A leucine on one of the target's helices sits between the second and third binding loops of the starting nanobody, with an aspartate about a turn away. The target is a TED_complement domain-containing protein from Platyhelminthes, possibly just one domain of it. All structures and effects described here are computational predictions assessed at the interface, not measurements.

Target: MGALSNLLYAMGNLEFSDSQRQASLALEYLCRTYPLVDEVVSESMGPVLHEEFIKNPDSHYLQMTPLQADILVSNKVNYTGGGWFTCFHQ

Starting nanobody: QVQLQESGGGLVQAGGSLRLSCAASGNIFGIIEMGWYRQAPGKEREFVAAISNRGTTEYADSVKGRFTISRDNAKNTVYLQMNSLKPEDTAVYYCASNFGQYWGQGTQVTVSS

Folding the sequences together gives this model.
């Protein structure tokens, strides 16, 4: 879980495209290898963004918007509270 | 299963203002993004505005400076404040979540000269 959160954060970090690429390729491999990982990643980014990522893991991050990046850097993999209508802080 | 219900559409004169609402219900814990799209007759649906789970906003160039997306977490509702409306803003406005995973039924906005 911590490793998935770190990879999602890295994929959404628009400042470092080389790190985005490596995180994307690692996440794609994990999603293809482990169905439970695929489910968690799909839930954290939603099925639409997940499909774009899986189809083009080596390129989707080049066109990633700041809003999409926010989804990834704030990913819900370790989140146990309410939905997006609630605050992350305690 | 997320349900999205728009309200607030109607007829308004050019230069006027209108506020759309989109209330989310059902499994709202799965929502990570909410946005607005619009479709004019004979045209493709186009992006208008979106807001992320961290509050980051994005706007189509055609509406920047005139439209504002916001949210009210207590009501599970997202708003689109539309100012300085133009006839070319006339469309059915759709609320969507998670980049188009769920859609509302749409609300008509008509801007007259």

Numbering is sequential along each chain, not an antibody scheme. The nanobody's CDR2 meets that leucine and aspartate, target Leu67 and Asp70, while Phe99 in CDR3 rests against target Val48, Leu49, Leu67, Gln68 and Ile71. CDR1 and the framework also reach target Trp84 and Phe85. Each step makes substitutions in the parent, the best nanobody so far.

The first step combines F29V, I32F and A50G. Binder Phe29 touches target Gly82 and makes a backbone hydrogen bond to Lys76, binder Ile32 lies against target Met45, Ile71 and Lys76, and binder Ala50 grazes target Leu67. The combination is expected to reduce affinity. No reliable complex emerges; a ring may be too bulky at position 32, but the substitutions cannot be separated.

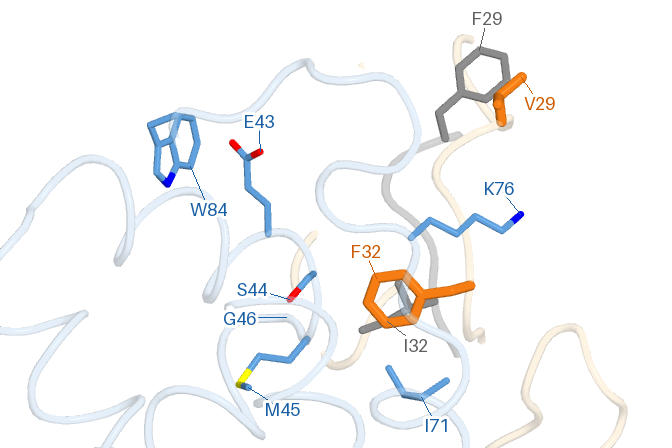
I32F and F29V near target Met45, Ile71 and Lys76, with old side chains gray, new ones orange and target residues blue. These views use one predicted model apiece and draw its polar contacts as dashes; only those that persist from model to model count as bonds in the text.

Next come F29L, G30Y and N53L. Beside Phe29, binder Gly30 brushes target Lys76, while binder Asn53 hydrogen-bonds to target Ser74 and touches Trp84. Predicted affinity is essentially unchanged. Leu29 only skims the target around Gly82, Tyr30 finds no lasting partner, and Leu53 keeps Trp84 without the hydrogen bond. The lost bonds may matter little.

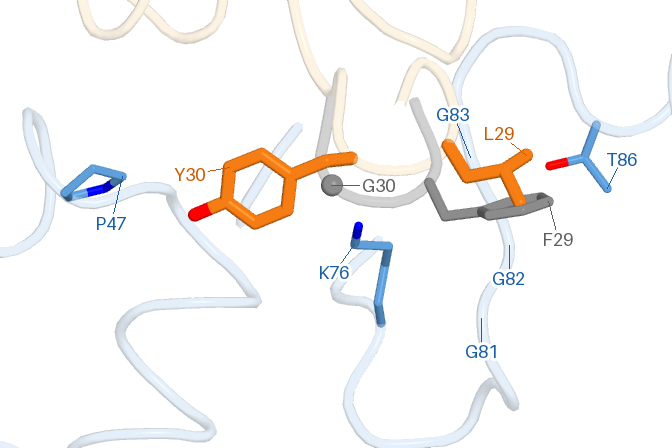
F29L and G30Y near target Lys76, Gly82 and Gly83.

T56V changes a CDR2 threonine that touches and hydrogen-bonds to target Asp70. This substitution is expected to enhance affinity greatly, and it enters the parent. Valine has a methyl in place of the hydroxyl, and lies against target Leu67 as well as Asp70. Covering the leucine with nonpolar surface probably outweighs the hydrogen bond. The nanobody also repositions, giving up some contacts with target Gly82, Trp84 and Phe85, so the gain may not be purely local.

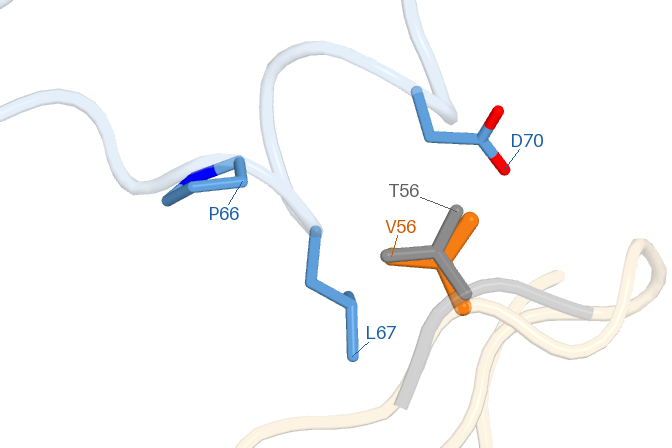
T56V with target Pro66, Leu67 and Asp70.

Q101E puts a charge on the CDR3 glutamine resting against target Pro47. A large reduction in affinity is expected. Glutamate still touches the proline, although the binding orientation moves. A carboxylate may be costly to desolvate in this setting, but the contacts show no clear cause.

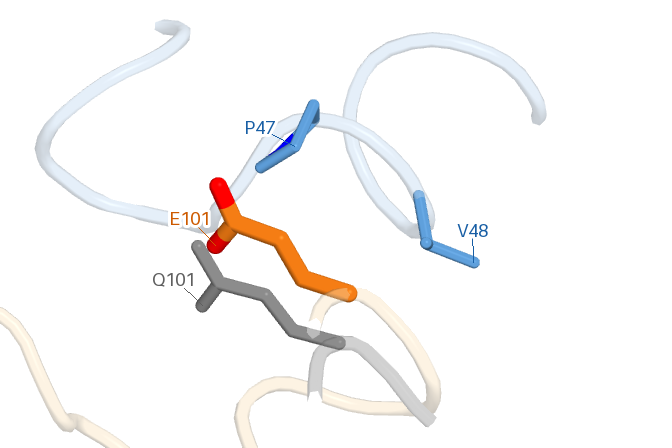
Q101E with target Pro47 and Val48.

Q101E is then paired with I32H, which replaces an isoleucine touching target Met45 and Ile71. The pair is expected to reduce affinity. In a shifted complex, Glu101 stays on Pro47, while His32 keeps the isoleucine's partners and hydrogen-bonds to the backbone of target Glu43 and Ser44. The loss is milder than with Q101E alone, so these bonds may partly compensate.

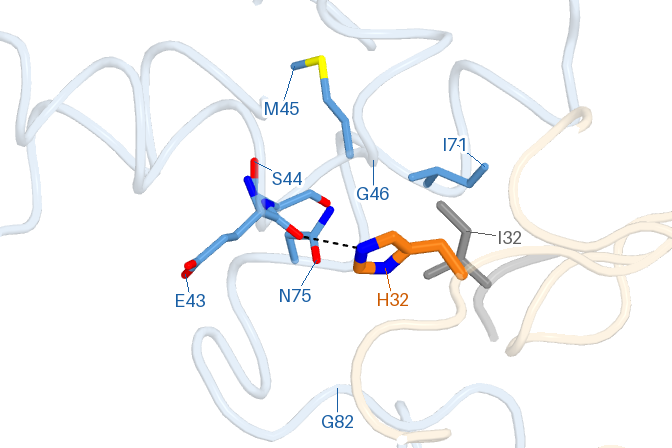
I32H with target Glu43, Ser44, Met45 and Ile71.

I31A and G100Y alter binder Ile31, now without a stable partner, and Gly100, which lightly touches target Val48. Expected affinity falls sharply. The model cannot place this variant with confidence. Tyrosine could crowd the target or restrict a loop that needs glycine's flexibility, though I31A may also contribute.

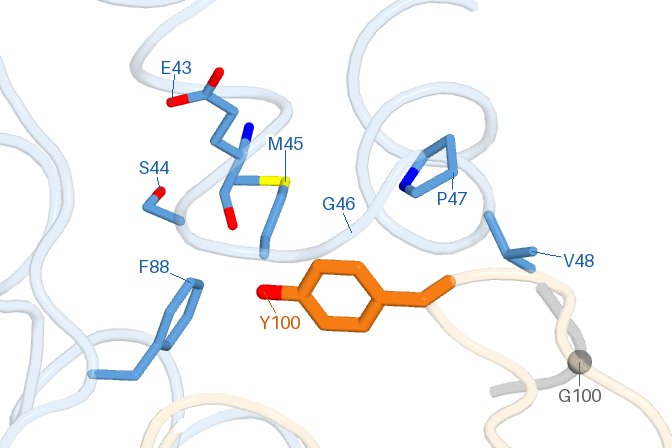
G100Y overlaid on the parent's pose, near target Pro47 and Val48.

I32V and E58D each shorten a side chain by one carbon. Binder Ile32 touches target Met45 and Ile71, while binder Glu58 contacts target Thr65 and Leu67 and hydrogen-bonds to the threonine. Together they are expected to enhance affinity, and both are carried forward. Val32 keeps the isoleucine's partners, Asp58 retains only Leu67, and binder Ser52 comes off that leucine. The smaller valine may fit more comfortably, but this step alone cannot assign credit.

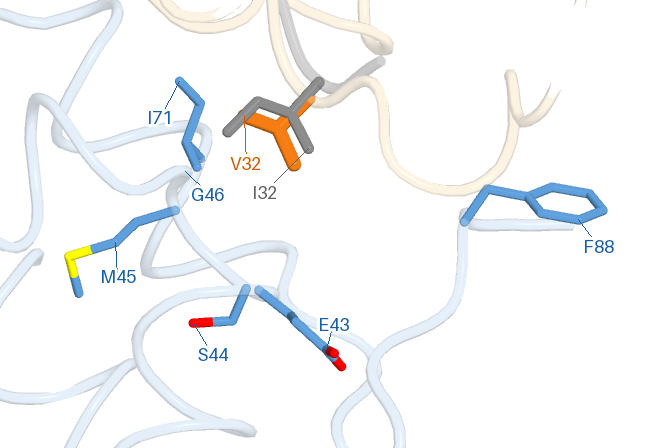
I32V with target Met45 and Ile71.

R54Y replaces a CDR2 arginine that lies against target Asp70 and Ser74 and forms a salt bridge with the aspartate. The change is expected to reduce affinity severely. Tyr54 hydrogen-bonds to target Lys76 and the Ser74 backbone, and the nanobody moves, gaining contacts with target Trp84, Phe85 and Thr86. These apparently cannot make up for leaving Asp70 without its charged partner.

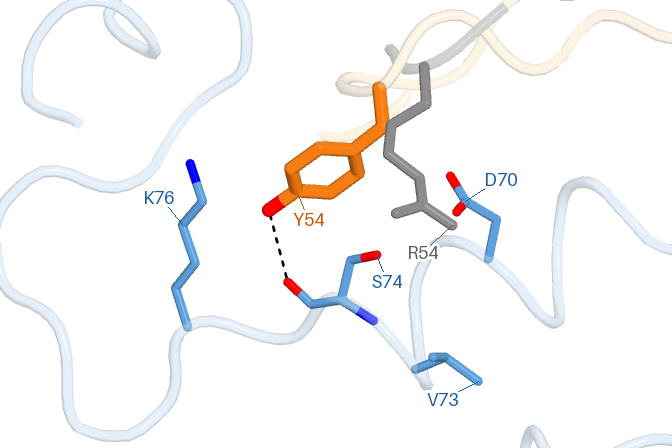
R54Y with target Asp70, Ser74 and Lys76.

Q101E returns alone on the updated parent, whose glutamine still touches target Pro47. Again, the expected loss of affinity is large. Glutamate keeps the same contact, so the packing does not explain the penalty.

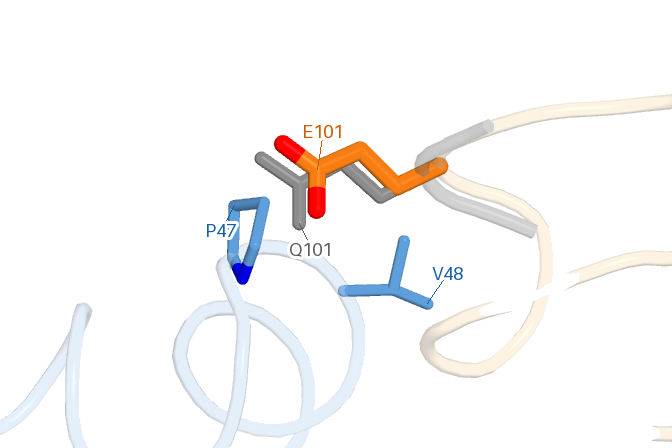
Q101E beside target Pro47 and Val48.

D58E restores the longer acid where binder Asp58 touches target Leu67. No appreciable change in affinity is expected, and the parent keeps aspartate. Glu58 regains its contact and hydrogen bond with target Thr65, evidently to little benefit. This points to I32V as the source of the earlier joint gain.

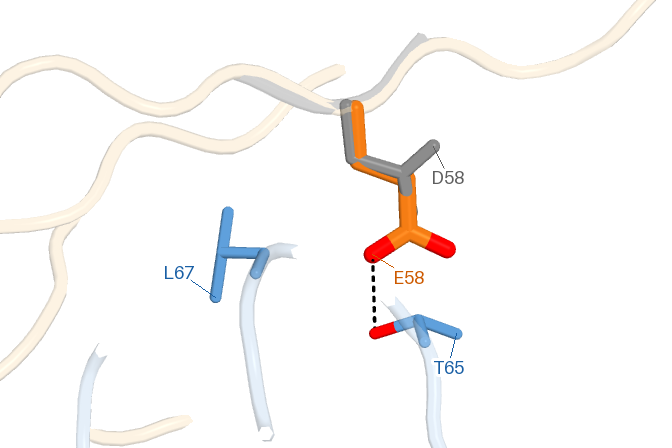
D58E with target Thr65 and Leu67.

Another step combines F29D, D58E and Q101E. Binder Phe29 now has no persistent partner, Asp58 touches target Leu67, and Gln101 touches target Pro47. The set is expected to enhance affinity, and all three join the parent. Asp29 makes no stable contact, Glu58 reaches target Thr65, Glu101 stays on Pro47, and binder Val56 gains target Pro66. Given how the other two substitutions fare alone, F29D may be important, perhaps by replacing an exposed ring with a soluble group. It is never isolated, however, and the contacts do not explain why Glu101 is now tolerated.

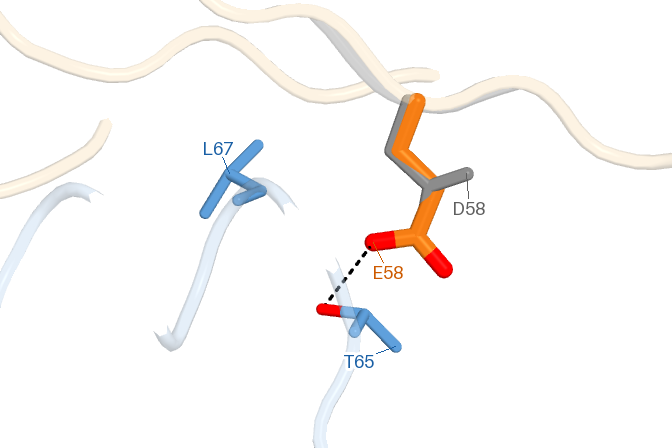
D58E beside target Thr65 and Leu67.

S52R enlarges a CDR2 serine that hydrogen-bonds to target Asp70. Expected affinity drops steeply. No dependable binding mode is found. Although arginine complements the aspartate's charge, there is probably too little room for it here.

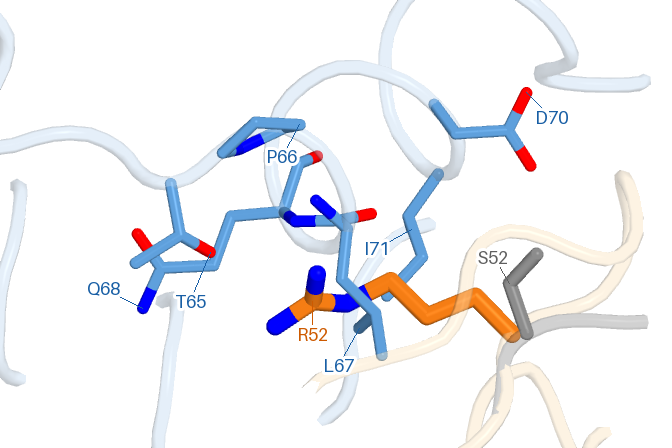
S52R overlaid on the parent's pose, near target Leu67, Asp70 and Ile71.

V32Y, N53V and V56T are made together. Binder Val32 touches target Met45 and Ile71, Asn53 has no lasting partner, and Val56 covers target Pro66, Leu67 and Asp70. These substitutions are expected to reduce affinity greatly. The complex is too uncertain to read contacts from, but undoing the favorable T56V and adding a large ring at position 32 are both plausible causes.

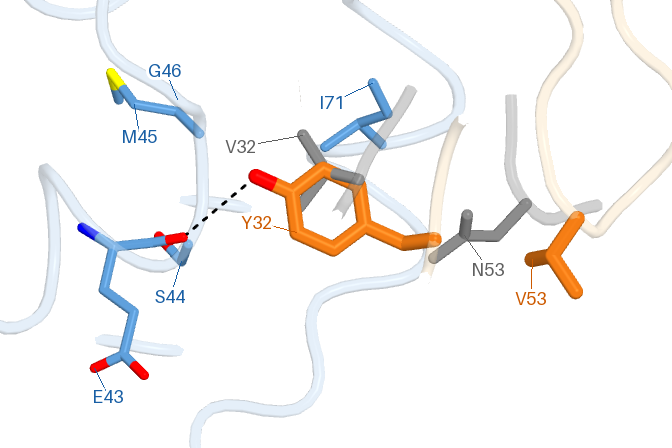
V32Y and N53V, shown with target Met45 and Ile71.

I51V and V56P change binder Ile51, which grazes target Leu67, and the same Val56 over Pro66, Leu67 and Asp70. A large loss of affinity is expected. The variant has no well-defined placement. Proline is nonpolar but constrains the backbone and may distort CDR2, although a role for I51V cannot be excluded.

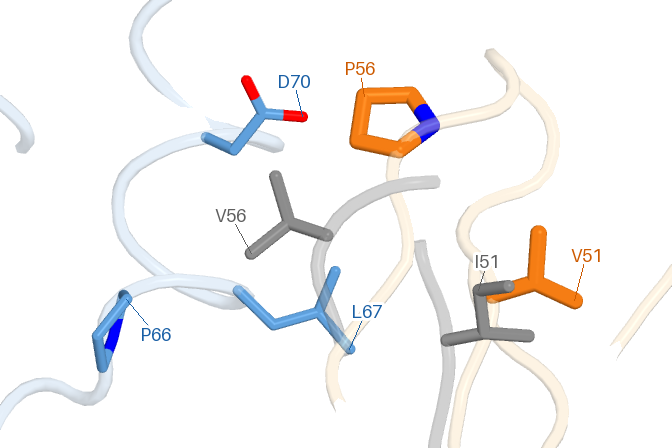
V56P and I51V with target Pro66, Leu67 and Asp70.

A50G, I51S and S52N alter consecutive CDR2 residues: Ala50 and Ile51 brush target Leu67, and Ser52 hydrogen-bonds to Asp70. The three are expected to reduce affinity substantially. Gly50 and Ser51 still skim the leucine, while Asn52 touches target Leu67 and Ile71 and hydrogen-bonds to Asp70 and the Leu67 backbone. However, binder Glu33 loses Leu67 and Val56 loses Pro66. The larger asparagine may displace its neighbors, or the smaller residues may weaken the loop's support.

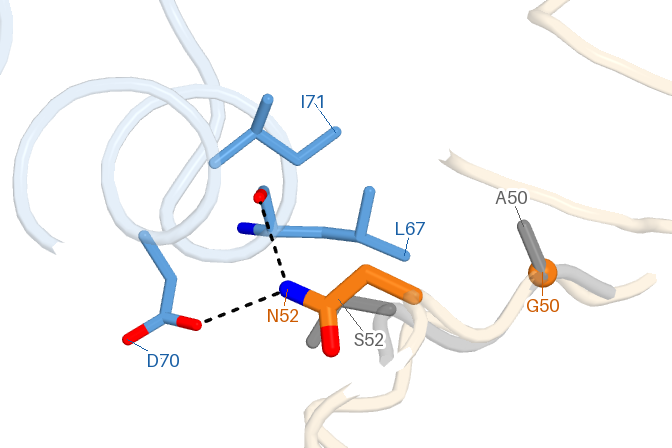
S52N and A50G with target Leu67, Asp70 and Ile71.

R54Y is also paired with F99K. Binder Arg54 holds the salt bridge to target Asp70, and Phe99 fills the patch formed by target Val48, Leu49, Leu67, Gln68 and Ile71. Affinity is expected to be greatly reduced. No trustworthy complex results. Lysine would suit this mostly nonpolar patch poorly, but R54Y alone was already costly on an earlier parent, so the share due to F99K is unknown.

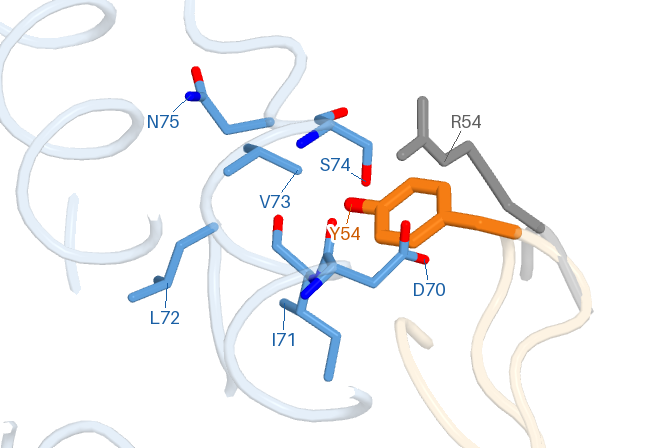
R54Y overlaid on the parent's pose, near target Asp70, Val73 and Ser74.

The best design carries F29D, I32V, T56V and Q101E, with position 58 back at its original glutamate. Its interface is confidently modelled, and its expected affinity is far above that of the starting nanobody.

Final nanobody: QVQLQESGGGLVQAGGSLRLSCAASGNIDGIVEMGWYRQAPGKEREFVAAISNRGVTEYADSVKGRFTISRDNAKNTVYLQMNSLKPEDTAVYYCASNFGEYWGQGTQVTVSS

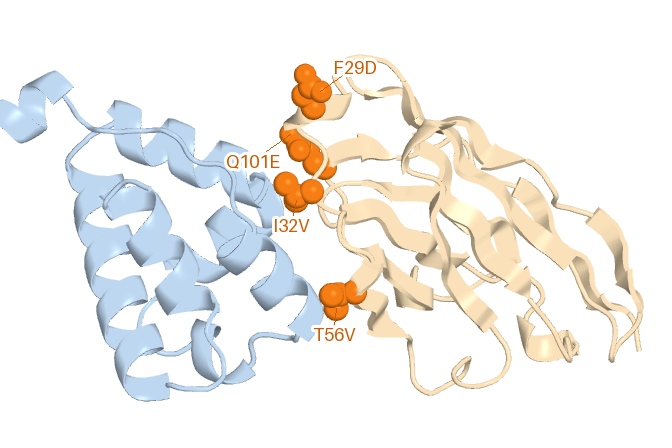
The final complex, with the target pale blue, the binder pale orange and side chains that differ from the start as orange spheres.

The predictions favor a binder that covers target Leu67 with nonpolar surface and gives Asp70 polar and charged partners. That means valine at binder position 56, a small hydrogen-bonding serine at 52 and arginine at 54. A compact aliphatic residue at 32 suits target Met45 and Ile71, and Phe99 is worth keeping in the adjoining hydrophobic patch, though it is never changed alone. Either acid serves at 58, and the initial contacts with target Trp84 and Phe85 appear dispensable.

The predictions disfavor arginine at 52 and trading the salt bridge at 54 for tyrosine's hydrogen bonds. Phenylalanine or tyrosine at 32, proline at 56 and tyrosine at 100 are also suspect, on evidence from combinations only. Glutamate at 101 is unfavorable alone and appears in an improved design only alongside Asp29 and Glu58.